Client: The target is a cupin domain protein from the Terrabacteria group: MSTPDLHALDSAVQYLLSQQSFTAALTRLRIELASSTATFVWETVDLASLPINLPDEIKSGWIFHLRRDVPSGAHYHPNSVQHMTLVRGGGLAIIGGESRLTTSFNSPRPLEDRWLVIERGVPHEFIPEGEDMTVVSFHTCGPQELEEIACDTGWMRHYEGPNA

The starting nanobody, numbered sequentially, is: QVQLVESGGGLVQAGGSLRLSCAASGFTVSINNMYWYRQAPGKEREWVAAILSNGGLTRYADSVKGRFTISRDNAKNTVYLQMNSLKPEDTAVYYCNVALWREGEGYVAYWGQGTQVTVSA

A model of the two together, with the target as the first chain:
């Protein structure tokens, strides 16, 4: 994805963060995580509600909320490229066998440093440190089509839709 | 049943060494990323080291780089943390940890009971 395309995604996140609907979503996710044993929970973003023209390949938007101080679970997406930025918290990202510290959306660093692009089939796992991590992600497949394959078992799930 | 059992902690003087062990059962160490965390009194639990399933690559927190080494013995289903040049700041309960897929729940983090490491000045 080119730099102009990341700029569009970045603008969409700036808009999203200003909305009461985002604050409401984050509140629901915090409550859900607190009552769960899962390492992360999520909600979809209504792309039609965003006043930004997104790149054509972007088909779904997501808010992921990851439990602090535990690894998130290693998985990959065989059918999507993930474009993500960190809007709360921080920690370590392990992507394709390499690690880096995450860079916040609100950081003054260049756009390319604040966004992570994870190619199809690339394993990834996050380690939130000190506080829960909140991520906004854009995927190149629809919300009911996004596949997640667990690295440890090979088990596939969907996050949304009748096969979830 | 998933179990993680840490051992090898104790009291040691600054500059000394300890080797921690984490015996795992109910899952296979070699195909999972495995982690050590620690928690000092009054502090949040923090990540210390990782050994990755792909080729056994290792990663370390900056505070322990060059002093700690994570390793594993796949035949024994066990992960180790060799701690050298210990400092009083390393005093903590040390935990090994893994996140595993559980049908119906998603990913779930599993912890051992921890082993105490105390480093005296």
């Amino acid at each position: 994805m080119s730099t102009p395309d990341l700029h569009a995604l970045d603008s969409a996140v700036q808009y999203l963060l200003s909305q009461q609907s985002f604050t409401a979503a984050l509140t629901r996710l915090r409550i859900e995580l607190a009552s769960s044993t899962a390492t992360f929970v999520w909600e979809t973003v209504d792309l039609a509600s965003l006043p930004i023209n997104l790149p054509d390949e972007i088909k779904s938007g997501w808010i992921f909320h990851l439990r602090r101080d535990v690894p998130s679970g290693a998985h990959y997406h065989p059918n999507s490229v993930q474009h993500m930025t960190l809007v709360r918290g921080g920690g370590l990202a392990i992507i394709g066998g390499e690690s880096r510290l995450t860079t916040s959306f609100n950081s003054p660093r260049p756009l390319e440093d604040r966004w992570l692009v994870i190619e199809r089939g690339v394993p990834h796992e996050f380690i939130p440190e000190g506080e829960d991590m909140t991520v906004v992600s854009f995927h190149t497949c629809g919300p009911q089509e996004l596949e997640e394959i667990a690295c440890d078992t090979g088990w596939m799930r969907h996050y949304e839709g009748p096969n979830a | 049943q998933v179990q993680l059992v840490e051992s090898g902690g104790g009291l040691v003087q600054a500059g000394g060494s300890l080797r921690l062990s984490c015996a795992a059962s109910g899952f296979t160490v070699s195909i999972n990323n495995m982690y050590w965390y620690r928690q000092a009194p009054g502090k949040e639990r923090e990540w210390v080291a990782a050994i990755l399933s792909n080729g056994g690559l290792t990663r370390y927190a900056d505070s322990v780089k060059g002093r700690f080494t994570i390793s594993r013995d796949n035949a024994k289903n066990t992960v180790y943390l060799q701690m050298n040049s210990l400092k009083p700041e390393d005093t903590a309960v040390y935990y090994c940890n893994v996140a595993l897929w559980r049908e119906g729940e998603g990913y779930v983090a599993y912890w051992g009971q921890g082993t105490q490491v105390t480093v005296s000045a």

Consultant: Every structure and effect here is a computed prediction, not a measurement.

Client: Binder N33, in CDR1, hydrogen-bonds to target E125. Does N33Y reduce the binder's hold?

Consultant: Yes, the predicted hold is greatly reduced. Tyrosine rests against target A74 and E125 without the hydrogen bond, so a small polar residue probably suits this acid better.

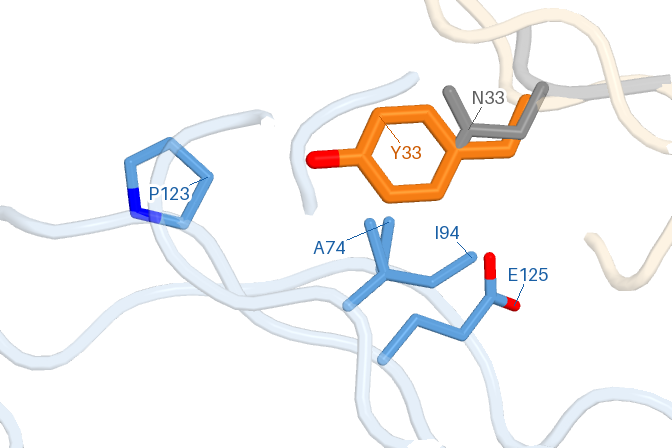
N33Y beside target A74 and E125, with the old side chain gray, the new one orange and target residues blue. Here and below, any dashes link polar atoms that lie close in one sampled model; only those that persist from model to model count as bonds in the text.

Client: E105, in CDR3, grazes target T37 and A38. Does E105P sacrifice binding strength?

Consultant: No, predicted strength improves, and this variant becomes the parent sequence. Proline settles against target A38, although binder Y107 leaves target E148. It may help by stiffening the loop.

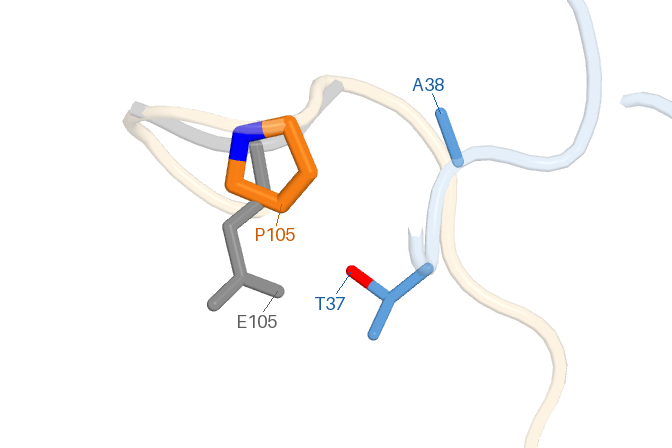
E105P beside target T37 and A38.

Client: L52, in CDR2, touches target I94 and G97; W101, in CDR3, covers target A150, T153, W155 and R157. Does L52R/W101P improve on the parent sequence?

Consultant: No, modelled binding declines sharply. Arginine keeps only target I94, while proline meets target A150, D152 and W155. New backbone bonds to target R157 apparently cannot offset losing an aromatic ring and placing charge on a nonpolar patch.

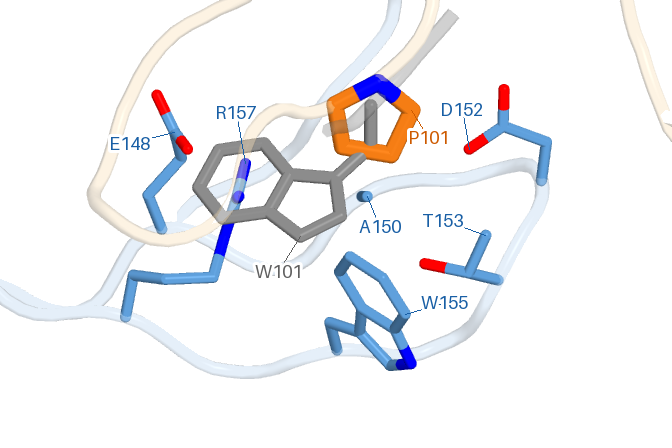
W101P near target A150, D152, W155 and R157.

Client: N97, in CDR3, touches target P71, and binder W101 lies on the patch around target W155. How would N97L/W101F fare?

Consultant: Better, by prediction, so both edits join the parent sequence. Leucine touches target V70 and P71. Phenylalanine keeps target A150, W155, R157 and the backbone bond to D152. Added nonpolar contact may explain the gain, but neither edit can take sole credit.

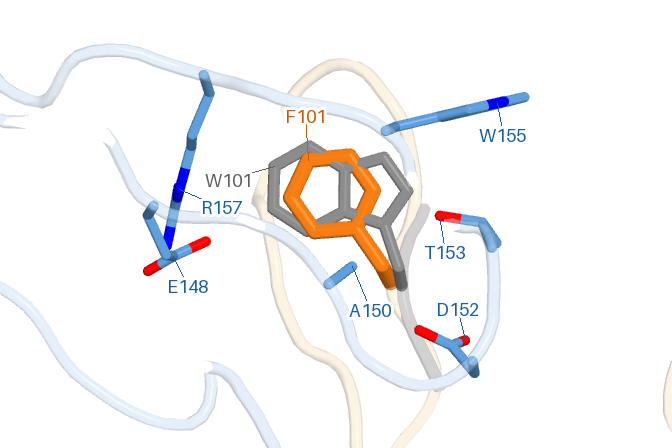
W101F near target A150, D152, W155 and R157.

Client: In CDR3, Y107 touches target T39, F40, G73, H75 and A150, and A109 touches target V70. After Y107L/A109Y, is binding more or less avid?

Consultant: Far less avid in the prediction, with no reliable placement of the binder. Tyrosine may be too bulky beside target V70, but there are no contacts to confirm that.

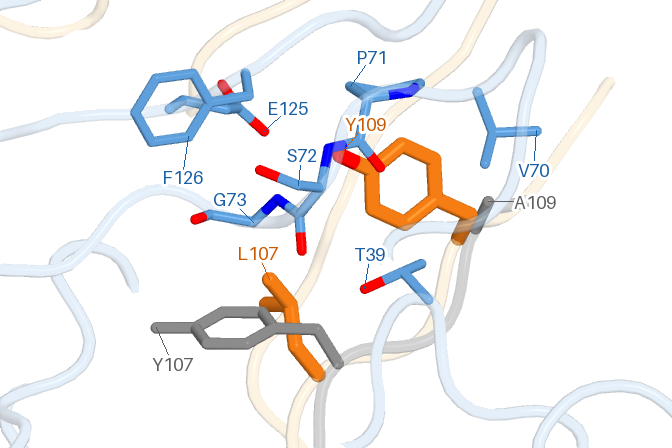
Y107L/A109Y laid onto the parent sequence's pose, near target T39, V70 and G73.

Client: Binder F101 lies against target A150, W155 and R157, and binder Y107 hydrogen-bonds to the backbone of target A74. Does F101L/Y107S disrupt association?

Consultant: Yes, computed association weakens. Leucine keeps target A150 and W155 and adds G73, H75 and E148. Serine bonds to target T39 and S72 but leaves F40. The new contacts probably cannot replace two aromatic rings.

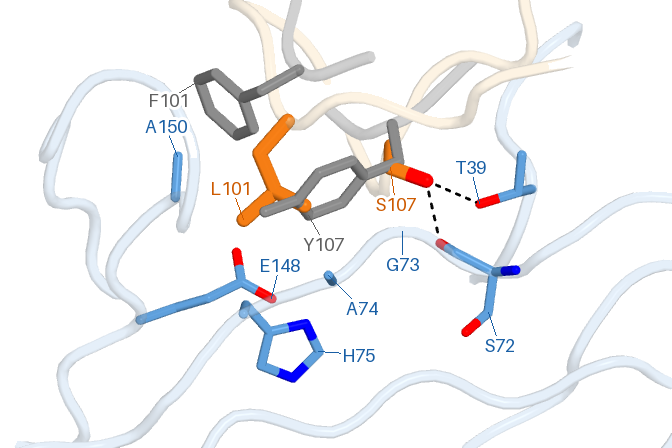
F101L/Y107S near target T39, S72, H75 and A150.

Client: R59, in CDR2, bonds to the backbone of target G97 and touches S99; binder Y107 reaches target F40 and H75. Does R59L/Y107N improve binding?

Consultant: No, predicted binding declines. Leucine meets target I94 and S99. Asparagine bonds to target T39 and S72 but gives up F40, H75 and A150, which may be the costlier change.

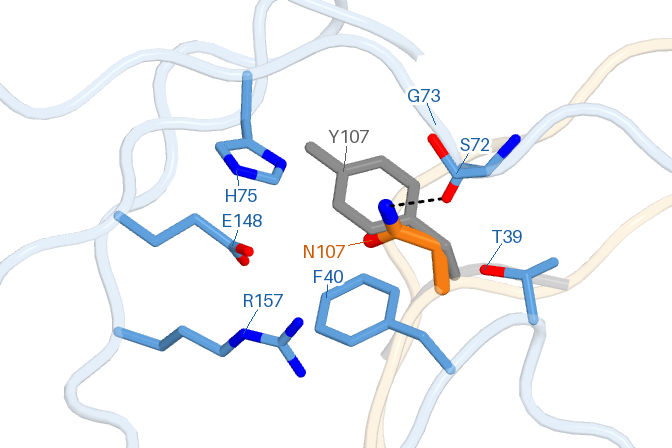
Y107N near target T39, F40, S72 and H75.

Client: Binder L97 touches target V70 and P71, while binder Y107 spans target F40 to A150. How would L97N/Y107I fare?

Consultant: It is predicted to fare far worse. Asparagine loses target V70. Isoleucine keeps target F40, G73 and the T39 backbone bond, but loses A74, H75 and A150. Thinner packing at both sites is the likely cause.

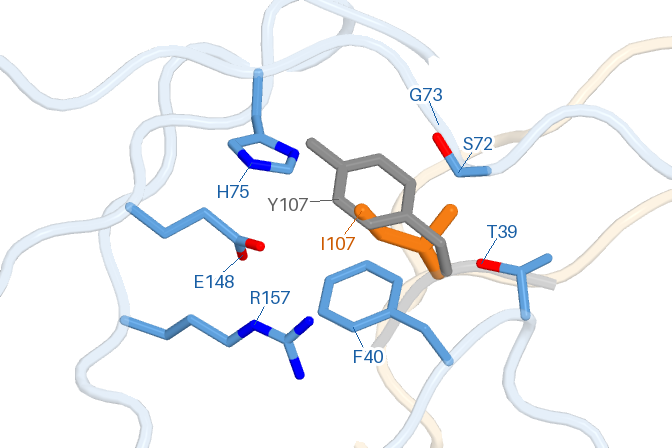
Y107I near target T39, F40, G73 and H75.

Client: Binder L52 rests on target I94 and G97, and A99, in CDR3, on target P71. After L52R/A99N, is binding more or less avid?

Consultant: Much less avid, as modelled. Asparagine bonds to the backbone of target P71, but arginine only skims target I94. Binder N33 loses its bond to target E125, and binder Y35 leaves target I94 and I127. Either edit could be unsettling these neighbours.

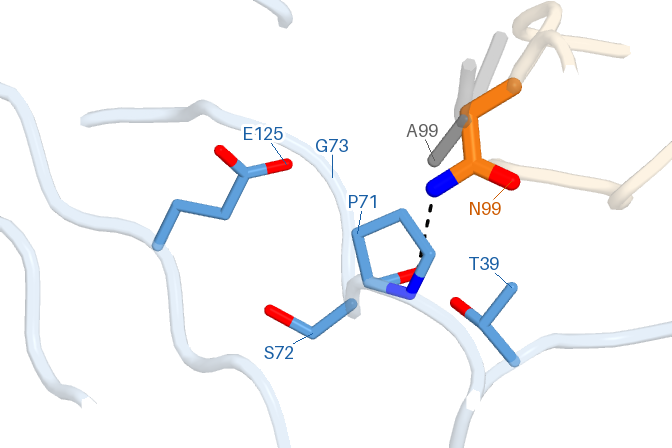
A99N near target P71, S72 and E125.

Client: L57, in CDR2, only brushes target G97. Does L57D disrupt association?

Consultant: No, predicted association is about the same, and the parent sequence stays. Aspartate finds no lasting contact, so its charge probably faces water.

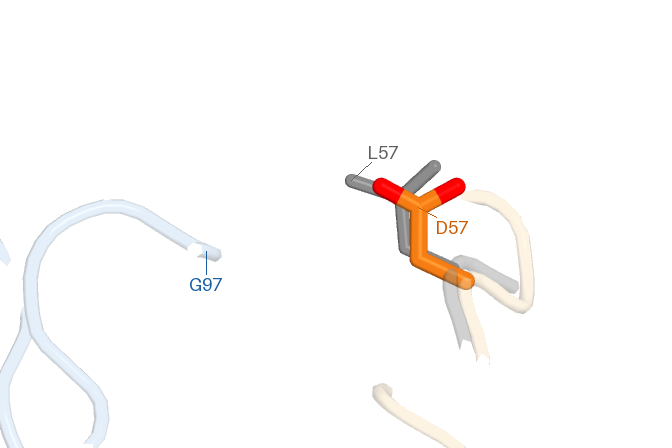
L57D near target G97.

Client: In CDR3, E103 skims target W155, and G106 skims target R157. Does E103D/G106R sacrifice strength?

Consultant: No, computed strength is preserved, though neither edit is kept. Aspartate has no stable partner, while arginine bonds to target T37 and touches A38. Binder R102 gains a salt bridge to target D152. The contacts do not explain why nothing improves.

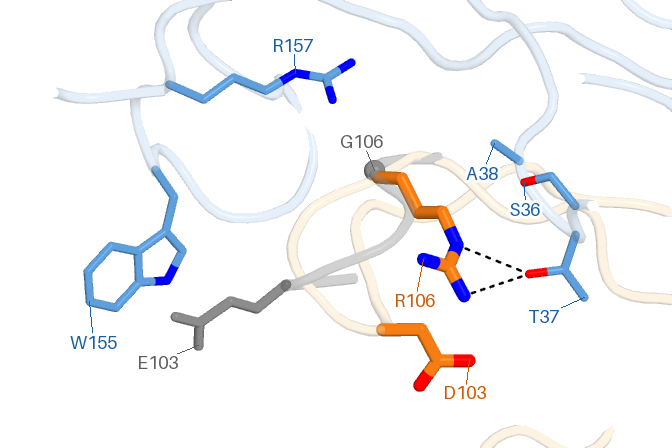
E103D/G106R near target T37, A38, W155 and R157.

Client: Y35, in CDR1, touches target P71, I94 and I127 and hydrogen-bonds to E125; binder Y107 lies against target F40 and H75. Does Y35D/Y107L improve binding?

Consultant: No, predicted binding falls steeply, and no dependable pose emerges. Aspartate would remove a ring from a largely nonpolar patch and put negative charge near target E125, both plausible penalties.

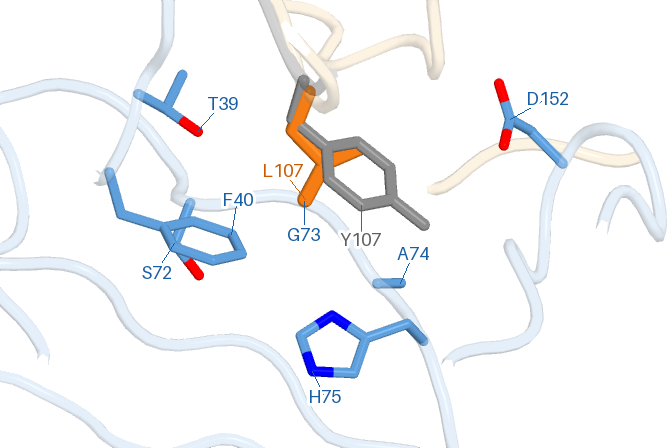
Y107L laid onto the parent sequence's pose, near target T39, F40 and H75.

Client: Binder Y107 also pairs backbone to backbone with target T39. How would Y107L fare alone?

Consultant: On par with the parent sequence, by prediction, so tyrosine stays. Leucine retains that pairing and target F40, G73 and H75, which seems sufficient. This points to A109Y and Y35D, alone or combined with Y107L, as the trouble in their variants.

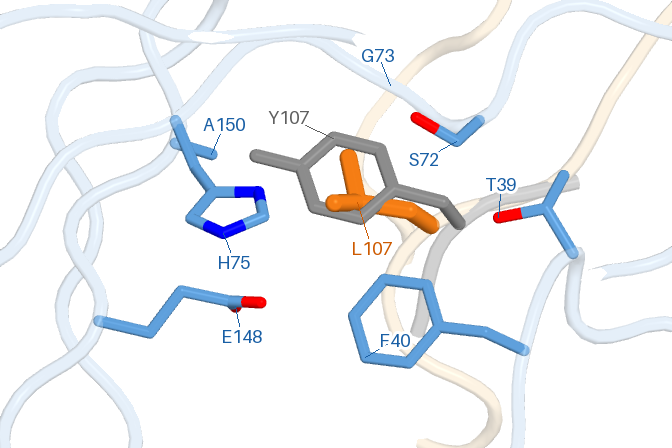
Y107L near target T39, F40, G73 and H75.

Client: Binder Y35 sits among target P71, I94, E125 and I127; L100, in CDR3, grazes target D152. After Y35L/L100W, is binding more or less avid?

Consultant: Far less avid, the prediction suggests, and the binder's position is uncertain. Leucine cannot supply tyrosine's hydrogen bond to target E125, although the bulky tryptophan could also be responsible.

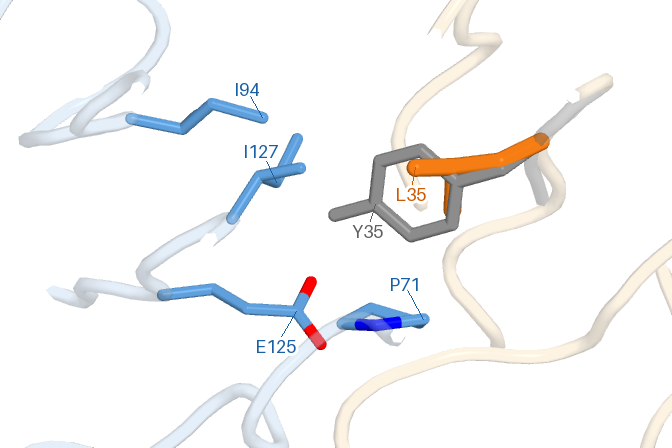
Y35L laid onto the parent sequence's pose, near target P71, I94, E125 and I127.

Client: Binder R59 contacts target G97 and S99, while binder P105 now only brushes target T37, A38 and R157. Does R59L/P105W disrupt association?

Consultant: No, modelled association is essentially unchanged, and the parent sequence stays. Leucine trades the bond to target G97 for contact with I94, and tryptophan hardly engages. That makes Y107N the likelier liability in R59L/Y107N.

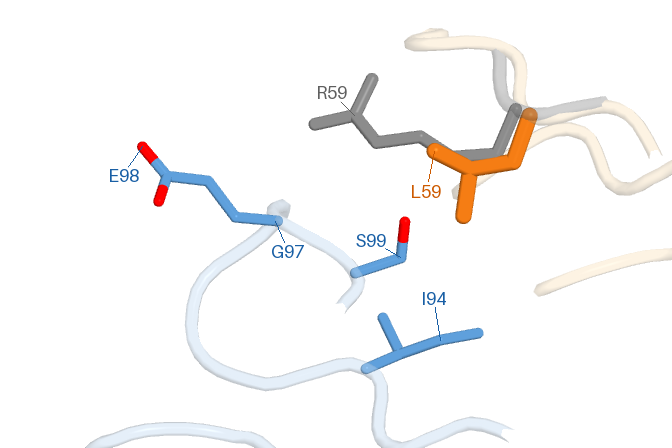
R59L near target I94, G97 and S99.

Client: I31, in CDR1, skims target C151 and D152; binder L97 rests on target V70 and P71. Does I31V/L97R sacrifice strength?

Consultant: Yes, a great deal of predicted strength is lost, with no trustworthy pose. A long, charged arginine against two nonpolar residues seems a likelier cause than the modest trim to valine.

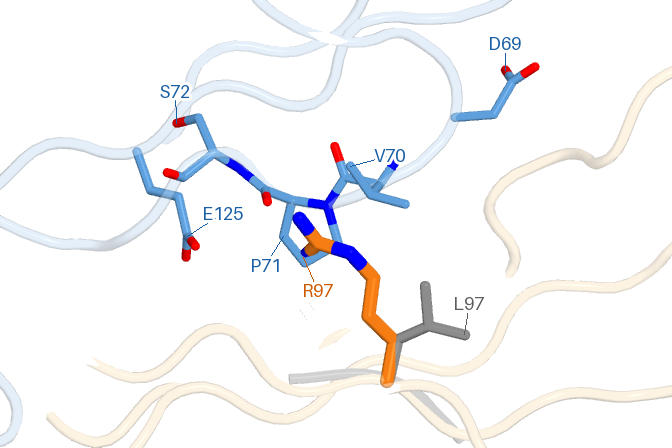
L97R laid onto the parent sequence's pose, near target D69, V70 and P71.

Client: Binder L100 lightly touches target D152, and binder Y107 covers target F40, G73 and H75. Does L100F/Y107R improve binding?

Consultant: No, expected binding declines greatly, and the binder cannot be placed reliably. Arginine may suit the tyrosine's site poorly, or a ring at binder position 100 may distort the loop.

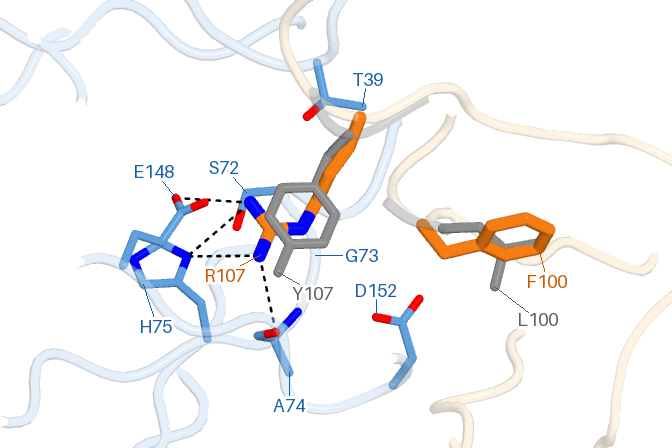
L100F/Y107R near target T39, G73, H75 and D152.

Client: Which design comes out best overall?

Consultant: The one carrying N97L/W101F/E105P, predicted to bind far better than the start, with a confidently modelled interface: QVQLVESGGGLVQAGGSLRLSCAASGFTVSINNMYWYRQAPGKEREWVAAILSNGGLTRYADSVKGRFTISRDNAKNTVYLQMNSLKPEDTAVYYCLVALFREGPGYVAYWGQGTQVTVSA

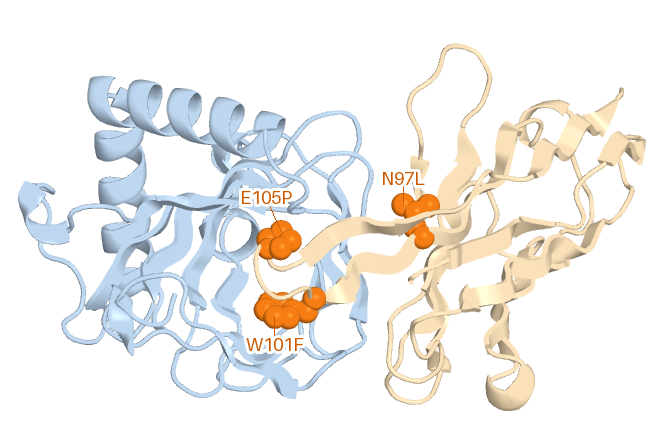
The final complex, with the target pale blue, the binder pale orange and the side chains of N97L/W101F/E105P as orange spheres.

Client: What does this target want from a binder?

Consultant: The predictions favor nonpolar cover for target V70, P71, I94 and I127, supplied by binder Y35, L52, L97, the small A99 and A109, and framework Y37, W47 and W111. Binder N33 and Y35 add hydrogen bonds to target E125.

In CDR3, they favor proline at 105, an aromatic ring at 101 against target A150, W155 and R157, and tyrosine or leucine at 107, reaching target F40 and H75 while pairing with the T39 backbone. Binder positions 57, 59, 103 and 106 appear more tolerant.

They disfavor tyrosine at binder position 33. On the less certain evidence of paired edits, they also disfavor replacing Y35, arginine at 52 or 97, proline at 101, larger residues at 99, 100 or 109, and serine, asparagine, isoleucine or arginine at 107.